# Editing a nanobody against a Hyphomonas PIN domain-containing protein

Target, a PIN domain-containing protein from Hyphomonas: MSIVLDIDVVVDGCRPDGGASYELMVRIASGKLKTYCSPELHADYGVALQGAVQRREVRLSSAKASQLLDSFSHFVTSVDIEMAHIAEIIAEAPDLVNVIATARSGKAEMIVTNRPDEVKAVLKSRTIKIVRPEDMI

Starting nanobody, numbered sequentially along the chain: QVQLVESGGGLVQAGGTLKLSCAASGSIFGIIAMAWYRQAPGKQRELVASITSEDLTYYADSVKGRFTISKDNAENTLYLRMNSLKPEDTAVYYCKAVKGYYSDKADYWGQGTQVTVSS

Predicted starting complex, target first:
């Protein structure tokens, strides 16, 4: 099965007390889950994680957070985003644009998110399942 | 806090061109997308075009091929170039910025600039 992680799952997954999101990140690092990313989505993860570090929601230094995301890129498969897959979602949910575009362009089976209702409202797909991290562990 | 100030509106003949500007100031780090909306009298506000921080763009069907959204990161300014203007483009045009992700996501709006297209 192939997945894309919403930004919230990655940020929570960088916390040891992040629950299912943390456990999911550990499974990905062990090579157990085919996970897609894109350069654009990786950049979104970086901005969101650095913001969480600055707000002290994640107990990492800025340098350690960057190292963590750089190492994460070694465990995922990079996908090139196609413009046709994102046009309709830019306006309504710009913070989900790259999550959804990566999932569609990579033909991922699932998006893993802590906000499934928001993703469902924007994605409007019958082929990509939207699941919580708890459903993956 | 983000402040958005629109300018460049006015009266123009049908077929004409205008370029709208939206200057962003304040706490602008972390803006992930900007957009133009418009509202005609008696109608709901509608999206015209949007652009992400990575230059991905969206256009409403009614303006595709006529309008171009762009930004200048050095000047923190959003633009809308409007060509082949029609009377139905008459509206107040509003700039919007989206800052942050998920729980920190916030929307900011400008005060609007009037565009009037005469027959």
């Amino acid at each position: 099965m192939s997945i894309v992680l919403d930004i919230d799952v990655v940020v929570d997954g960088c916390r040891p007390d992040g629950g299912a999101s943390y456990e999911l990140m550990v499974r990905i690092a062990s090579g157990k889950l085919k996970t897609y990313c894109s350069p654009e989505l990786h950049a979104d993860y970086g901005v969101a994680l650095q913001g969480a570090v600055q707000r002290r929601e994640v107990r990492l230094s800025s340098a350690k957070a960057s190292q963590l995301l750089d190492s994460f890129s070694h465990f995922v498969t990079s996908v090139d985003i196609e413009m046709a897959h994102i046009a309709e979602i830019i306006a309504e949910a710009p913070d989900l644009v790259n999550v959804i575009a990566t999932a569609r362009s990579g033909k991922a089976e699932m998006i893993v998110t802590n906000r499934p209702d928001e993703v469902k409202a924007v994605l409007k797909s019958r082929t990509i399942k939207i699941v919580r991290p708890e459903d993956m562990i | 806090q983000v402040q958005l100030v629109e300018s460049g509106g006015g009266l123009v003949q049908a077929g004409g061109t205008l370029k709208l500007s939206c200057a962003a100031s304040g706490s602008i780090f972390g803006i992930i997308a900007m957009a133009w909306y418009r509202q005609a009298p008696g109608k709901q506000r509608e999206l015209v075009a949007s652009i992400t921080s990575e230059d991905l763009t969206y256009y409403a069907d009614s303006v595709k091929g006529r309008f171009t959204i762009s930004k200048d990161n050095a000047e923190n300014t959003l633009y809308l170039r409007m060509n082949s203007l029609k009377p139905e483009d008459t509206a107040v045009y509003y700039c919007k910025a989206v800052k942050g992700y998920y729980s920190d996501k916030a929307d900011y709006w400008g005060q609007g600039t009037q565009v009037t297209v005469s027959s």

All structures and outcomes here were computed, and none was measured.

## Step 1: I32R + E54Y

This pair was predicted to be severely damaging. The binder's Ile32, in CDR1, had rested against target Pro94 and Asp95, and its Glu54, in CDR2, lay near the like-charged target Glu40. The variant could not be placed reliably, so any benefit of removing that repulsion was hidden.

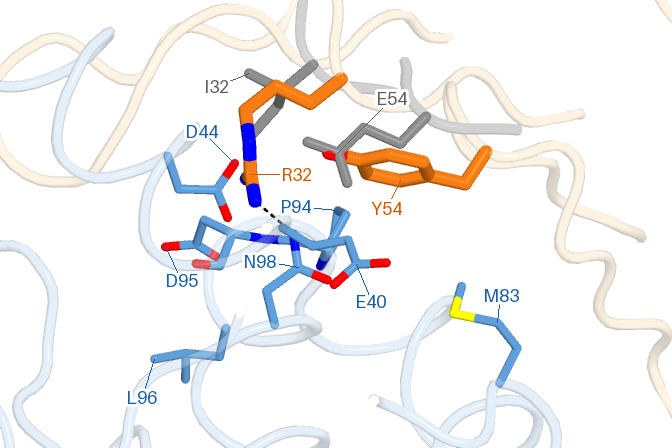
I32R + E54Y near target Glu40, Pro94 and Asp95, with old side chains gray, new ones orange and target residues blue. Here and below, any dashes link polar atoms that lie close in one sampled model; a bond that most other predictions lack is treated as absent in the text.

## Step 2: Y101R + K105R

Computed binding went up, and this design became the incumbent. In CDR3, Tyr101 had touched target Ile7, Asp44, Val47, Ala48 and Asp95; in the shifted pose, Arg101 instead made a main-chain hydrogen bond with Asp95. Arg105 retained the lysine's salt bridge to target Asp95, lay against Pro94 and hydrogen-bonded to the Glu92 backbone. Arginine's broad, charged tip plausibly suited this acidic stretch, though neither edit was tested alone here.

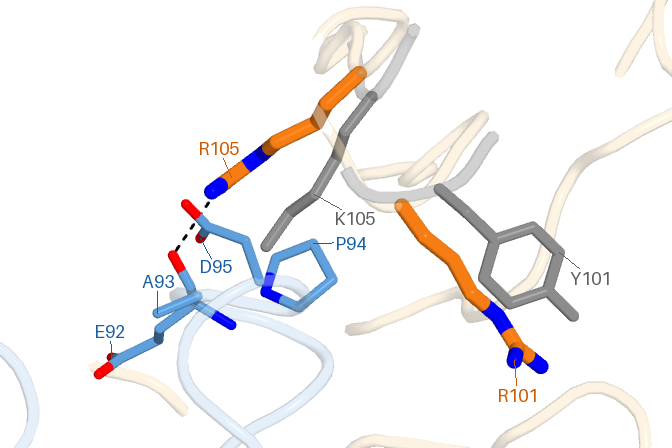
Y101R + K105R by target Glu92 to Asp95, with the old binder superposed on the new pose.

## Step 3: K96V + R105F

The variant was expected to be a far weaker binder and had no dependable pose. In CDR3, Lys96 had donated a hydrogen bond to the target's Ala91 backbone, and Arg105 had engaged Glu92 and Asp95. Hydrophobic side chains could supply none of those polar bonds.

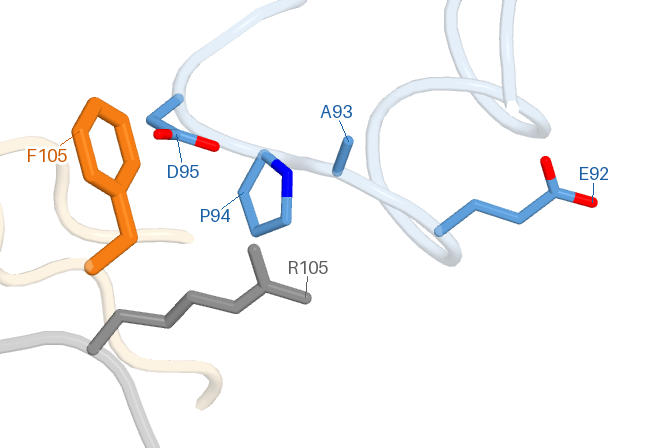
R105F beside target Glu92, Ala93, Pro94 and Asp95.

## Step 4: I32N + T57I + R101Y

Computed binding fell steeply, leaving no trustworthy complex. The binder's Ile32 had been touching target Ile90, Thr57 only grazed Ala87, and Arg101 bonded to Asp95 through its main chain. The contacts did not single out a culprit.

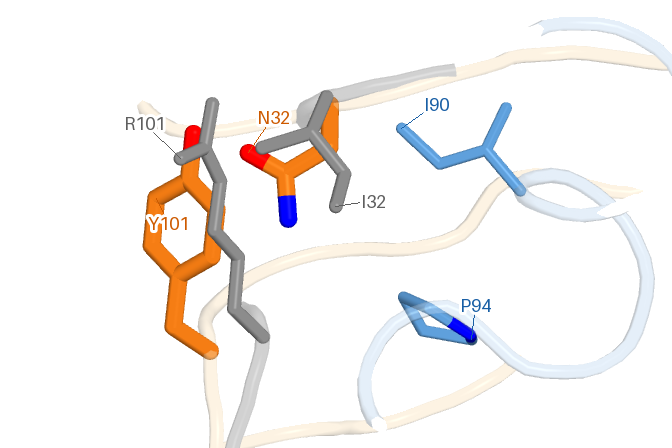
R101Y and I32N, overlaid on the earlier pose, with target Ile90 and Pro94.

## Step 5: I32D

This edit was computed to be unfavorable. The binder's Ile32 had sat against target Ile90, which aspartate hardly reached. Losing that hydrophobic contact probably cost more than binder Tyr102 gained by meeting target Ile7 and Asp95.

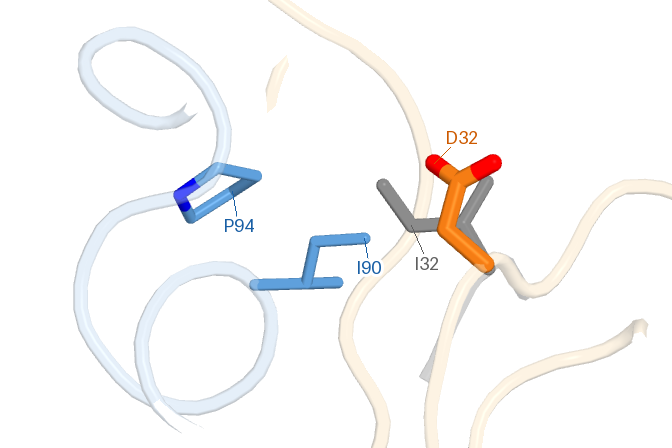
I32D next to target Ile90 and Pro94.

## Step 6: S50F + Y102I

These edits were predicted to be highly damaging, and the pose became uncertain. Ser50 in CDR2 had hydrogen-bonded to the target's Ala87 backbone, and Tyr102 in CDR3 to Asp44 while touching Val47. Both hydroxyls were lost, and phenylalanine may have crowded the target helix.

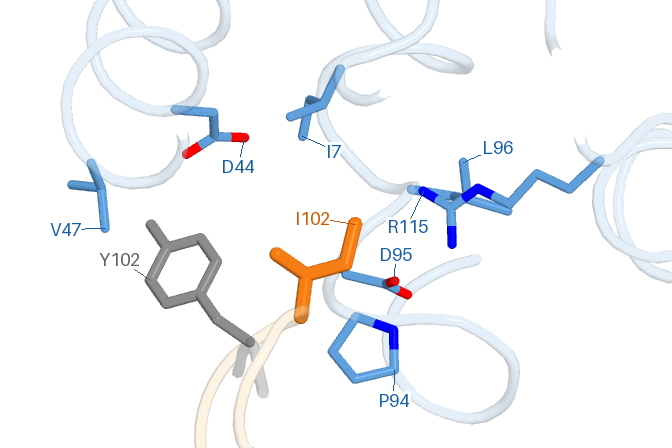
Y102I, overlaid on the earlier pose, near target Ile7, Asp44, Val47 and Asp95.

## Step 7: I32G + Y58M

Computed binding dropped sharply, with no convincing placement. Glycine removed the binder side chain that met target Ile90, while methionine replaced the CDR2 ring covering Ala87 and Glu88. Either loss could have mattered.

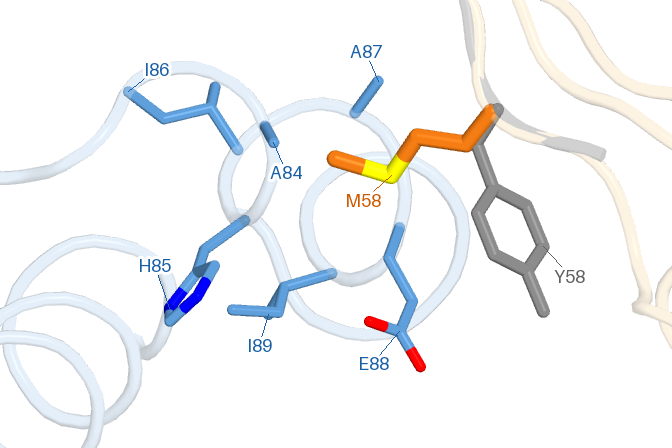
Y58M, overlaid on the earlier pose, along target Ala84 to Ile89.

## Step 8: Y58E

Glutamate was computed to be strongly unfavorable, and no reliable pose emerged. It gave up the binder tyrosine's contacts with target Ala87 and Glu88, and its long side chain may have carried negative charge too close to Glu88.

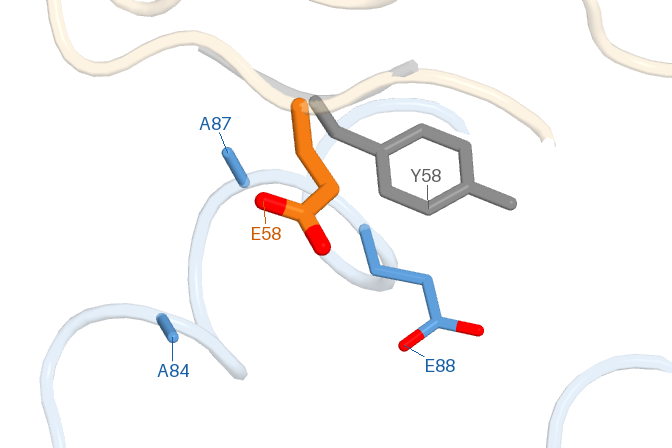
Y58E, overlaid on the earlier pose, with target Ala84, Ala87 and Glu88.

## Step 9: V98I + Y102N

This design was expected to be a much weaker binder, and its position was unresolved. In CDR3, Val98 had fitted against target Ala91 and Pro94, and Tyr102 against Asp44 and Val47. Added bulk at the first site or the missing ring at the second could have been responsible.

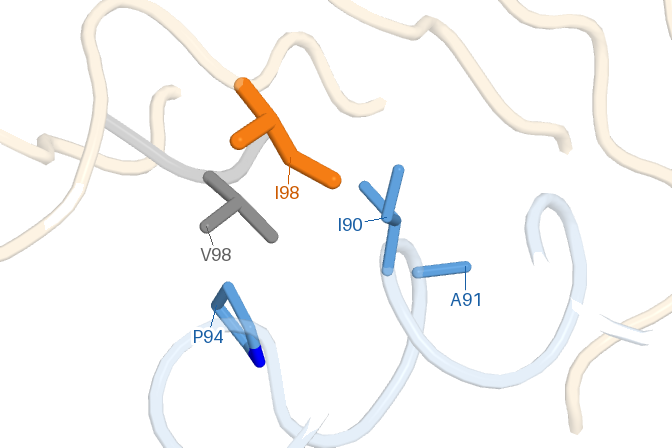
V98I facing target Ile90, Ala91 and Pro94.

## Step 10: Y58D

Aspartate was predicted to be advantageous and was carried forward. Where the binder's Tyr58 had covered target Ala87 and Glu88, Asp58 hydrogen-bonded to the backbone of His85, Ile86 and Ala87. Here a loop enters a helix, and the free amide groups at a helix's start favor a short carboxylate. Such capping would explain the contrast with the longer glutamate. The pose shifted too, bringing binder Ala33 onto target Pro94, and binder Ala35 and Tyr37 onto Ala91, while binder Ile32 left Ile90.

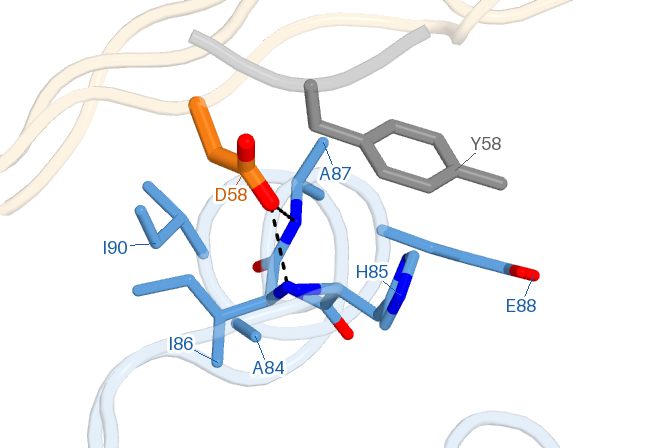
Y58D beside target His85, Ile86, Ala87 and Glu88.

## Step 11: S50P + I51P

The prolines were computed to be very unfavorable, with no credible complex. Binder Ser50 had bonded to the target's Ala87 backbone and touched Ile90 and Ala91, whereas Ile51 merely brushed Ile90. Consecutive prolines probably distorted the strand leading into CDR2.

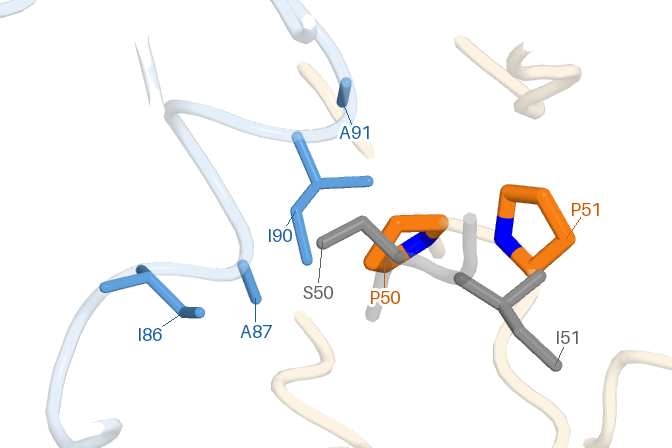
S50P + I51P opposite target Ala87, Ile90 and Ala91.

## Step 12: I32F + T52W + V98L

Computed binding went far down, and the binder could not be confidently positioned. Its Ile32 and Val98 had contacted target Pro94, and its Thr52 had met Ile90. Every replacement was larger, suggesting that this close-fitting surface lacked room for them together.

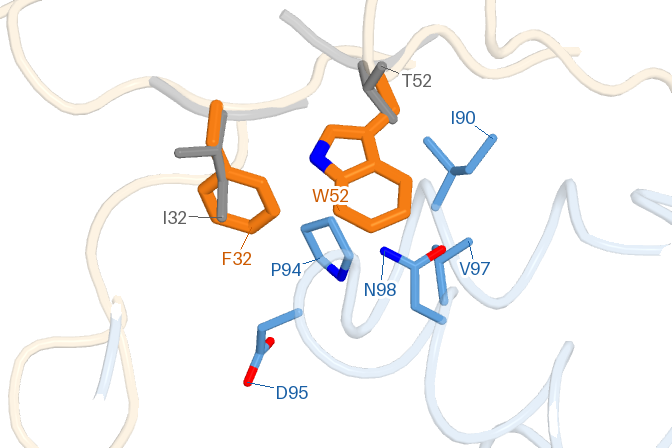
T52W and I32F, overlaid on the earlier pose, near target Ile90, Pro94 and Val97.

## Step 13: L56F

This single edit was predicted to be severely damaging. Leu56 in CDR2 had nestled among target Met83, Ile86 and Ile90, but phenylalanine kept only Met83. A flat, rigid ring apparently matched this hydrophobic patch less well than a branched chain.

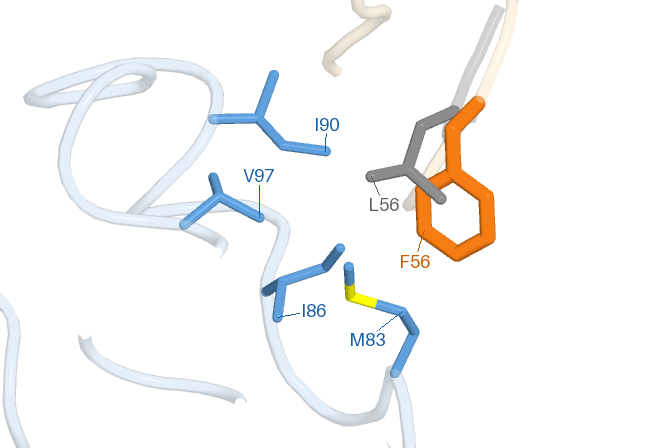
L56F with target Met83, Ile86 and Ile90.

## Step 14: I32D + S50G + S53F

The resulting design was expected to be a stronger binder and became the incumbent. Binder Asp32 touched target Pro94, as isoleucine had. Gly50 lost the serine's bond to the target's Ala87 backbone and scarcely met Ile90, while binder position 53 made no persistent contact before or after. Binder Leu56 also lost target Ile90, so the contacts did not explain the gain. I32D had been unfavorable alone, but in an earlier pose where it cost a contact with Ile90.

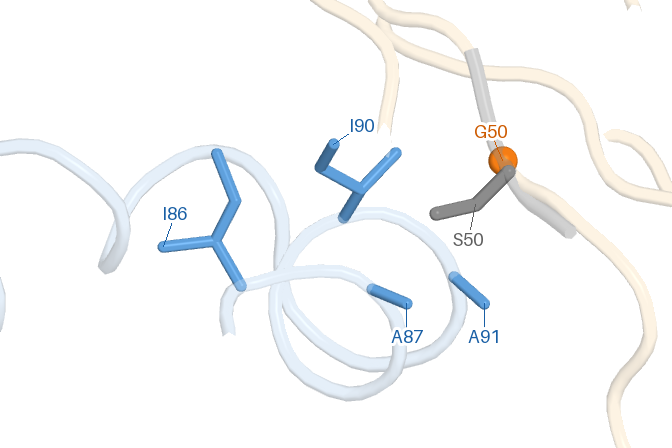
S50G opposite target Ile86, Ala87, Ile90 and Ala91.

## Step 15: T52S + Y59M + K96A

Computed binding declined heavily, without a reliable pose. Binder Thr52 had touched target Ile90, and Tyr59 only skimmed Ala87. Binder Lys96 had bonded to the Ala91 backbone and formed a salt bridge with Glu92. Losing it was a plausible cause, as in step 3, though never isolated.

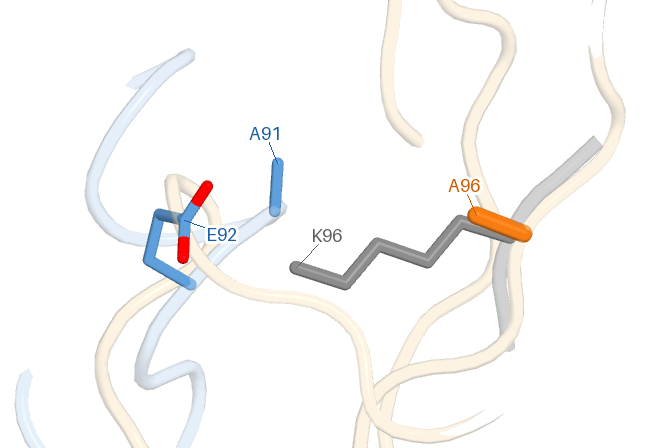
K96A, overlaid on the earlier pose, by target Ala91 and Glu92.

## Step 16: R105K

The reversion was predicted to be tolerated, with essentially no change, and the incumbent stayed. Binder Arg105 had bonded to the target's Glu92 backbone and touched Ala93. Lysine instead formed salt bridges with target Asp95 and Glu118, near the like-charged Arg115. The two arrangements seemed to balance out.

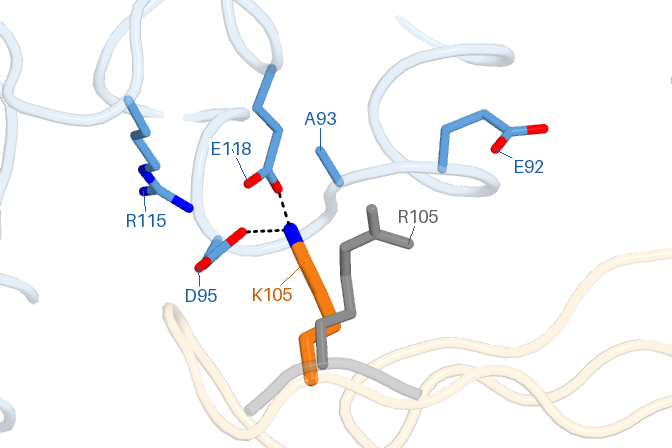
R105K among target Glu92, Ala93, Asp95, Arg115 and Glu118.

## Step 17: D32V + A33Y + L56F

This combination was computed to be strongly unfavorable and gave no dependable complex. Binder Asp32 had touched target Pro94, Ala33 had sat against Ile90 and Pro94, and Leu56 against Met83 and Ile86. Tyrosine may have overfilled the alanine's space, and L56F had already been predicted to be damaging alone.

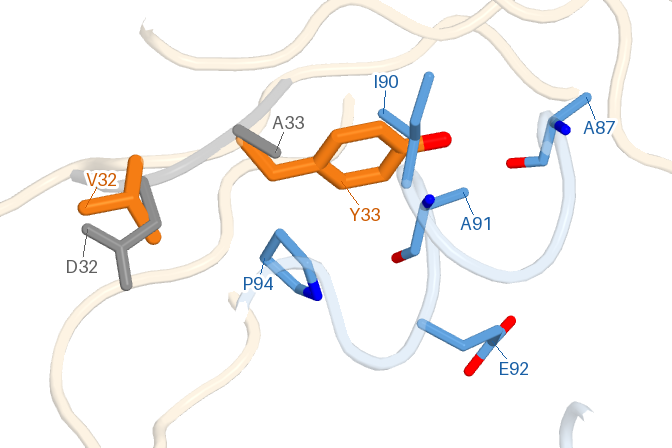
A33Y and D32V, overlaid on the earlier pose, near target Ile90, Ala91 and Pro94.

## The final design and what the target wants

The best design came from step 14 and carried I32D + S50G + S53F + Y58D + Y101R + K105R. It was expected to be a far stronger binder than the start, with a confidently modelled interface.

Final sequence: QVQLVESGGGLVQAGGTLKLSCAASGSIFGIDAMAWYRQAPGKQRELVAGITFEDLTDYADSVKGRFTISKDNAENTLYLRMNSLKPEDTAVYYCKAVKGRYSDRADYWGQGTQVTVSS

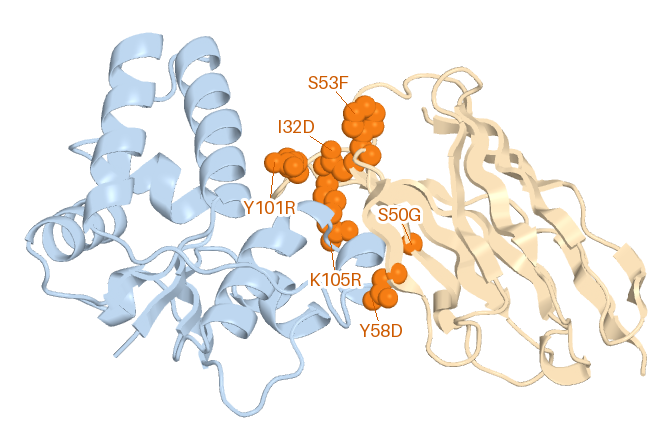
The final complex, with the target pale blue, the binder pale orange and side chains differing from the start as orange spheres.

The predictions favored a close fit along target Met83 to Asp95. The clearest preferences were for aspartate at binder position 58, bonding to the backbone where the helix begins, and leucine at 56, against Met83 and Ile86. The binder's compact Ala33, Ala35, Thr52 and Val98 covered target Ile90, Ala91 and Pro94, while framework Tyr37 and Leu47 also met the helix.

Around the target's acidic Glu92 and Asp95, the favored designs kept a positively charged CDR3, with Lys96, Arg101 and either arginine or lysine at 105. Binder Tyr102 lay against target Ile7, Asp95 and Arg115.

The predictions argued directly against glutamate at 58 and phenylalanine at 56. On the weaker evidence of combined edits, they also discouraged extra bulk against the helix, prolines at 50 and 51, and removal of the binder's Lys96 or Tyr102.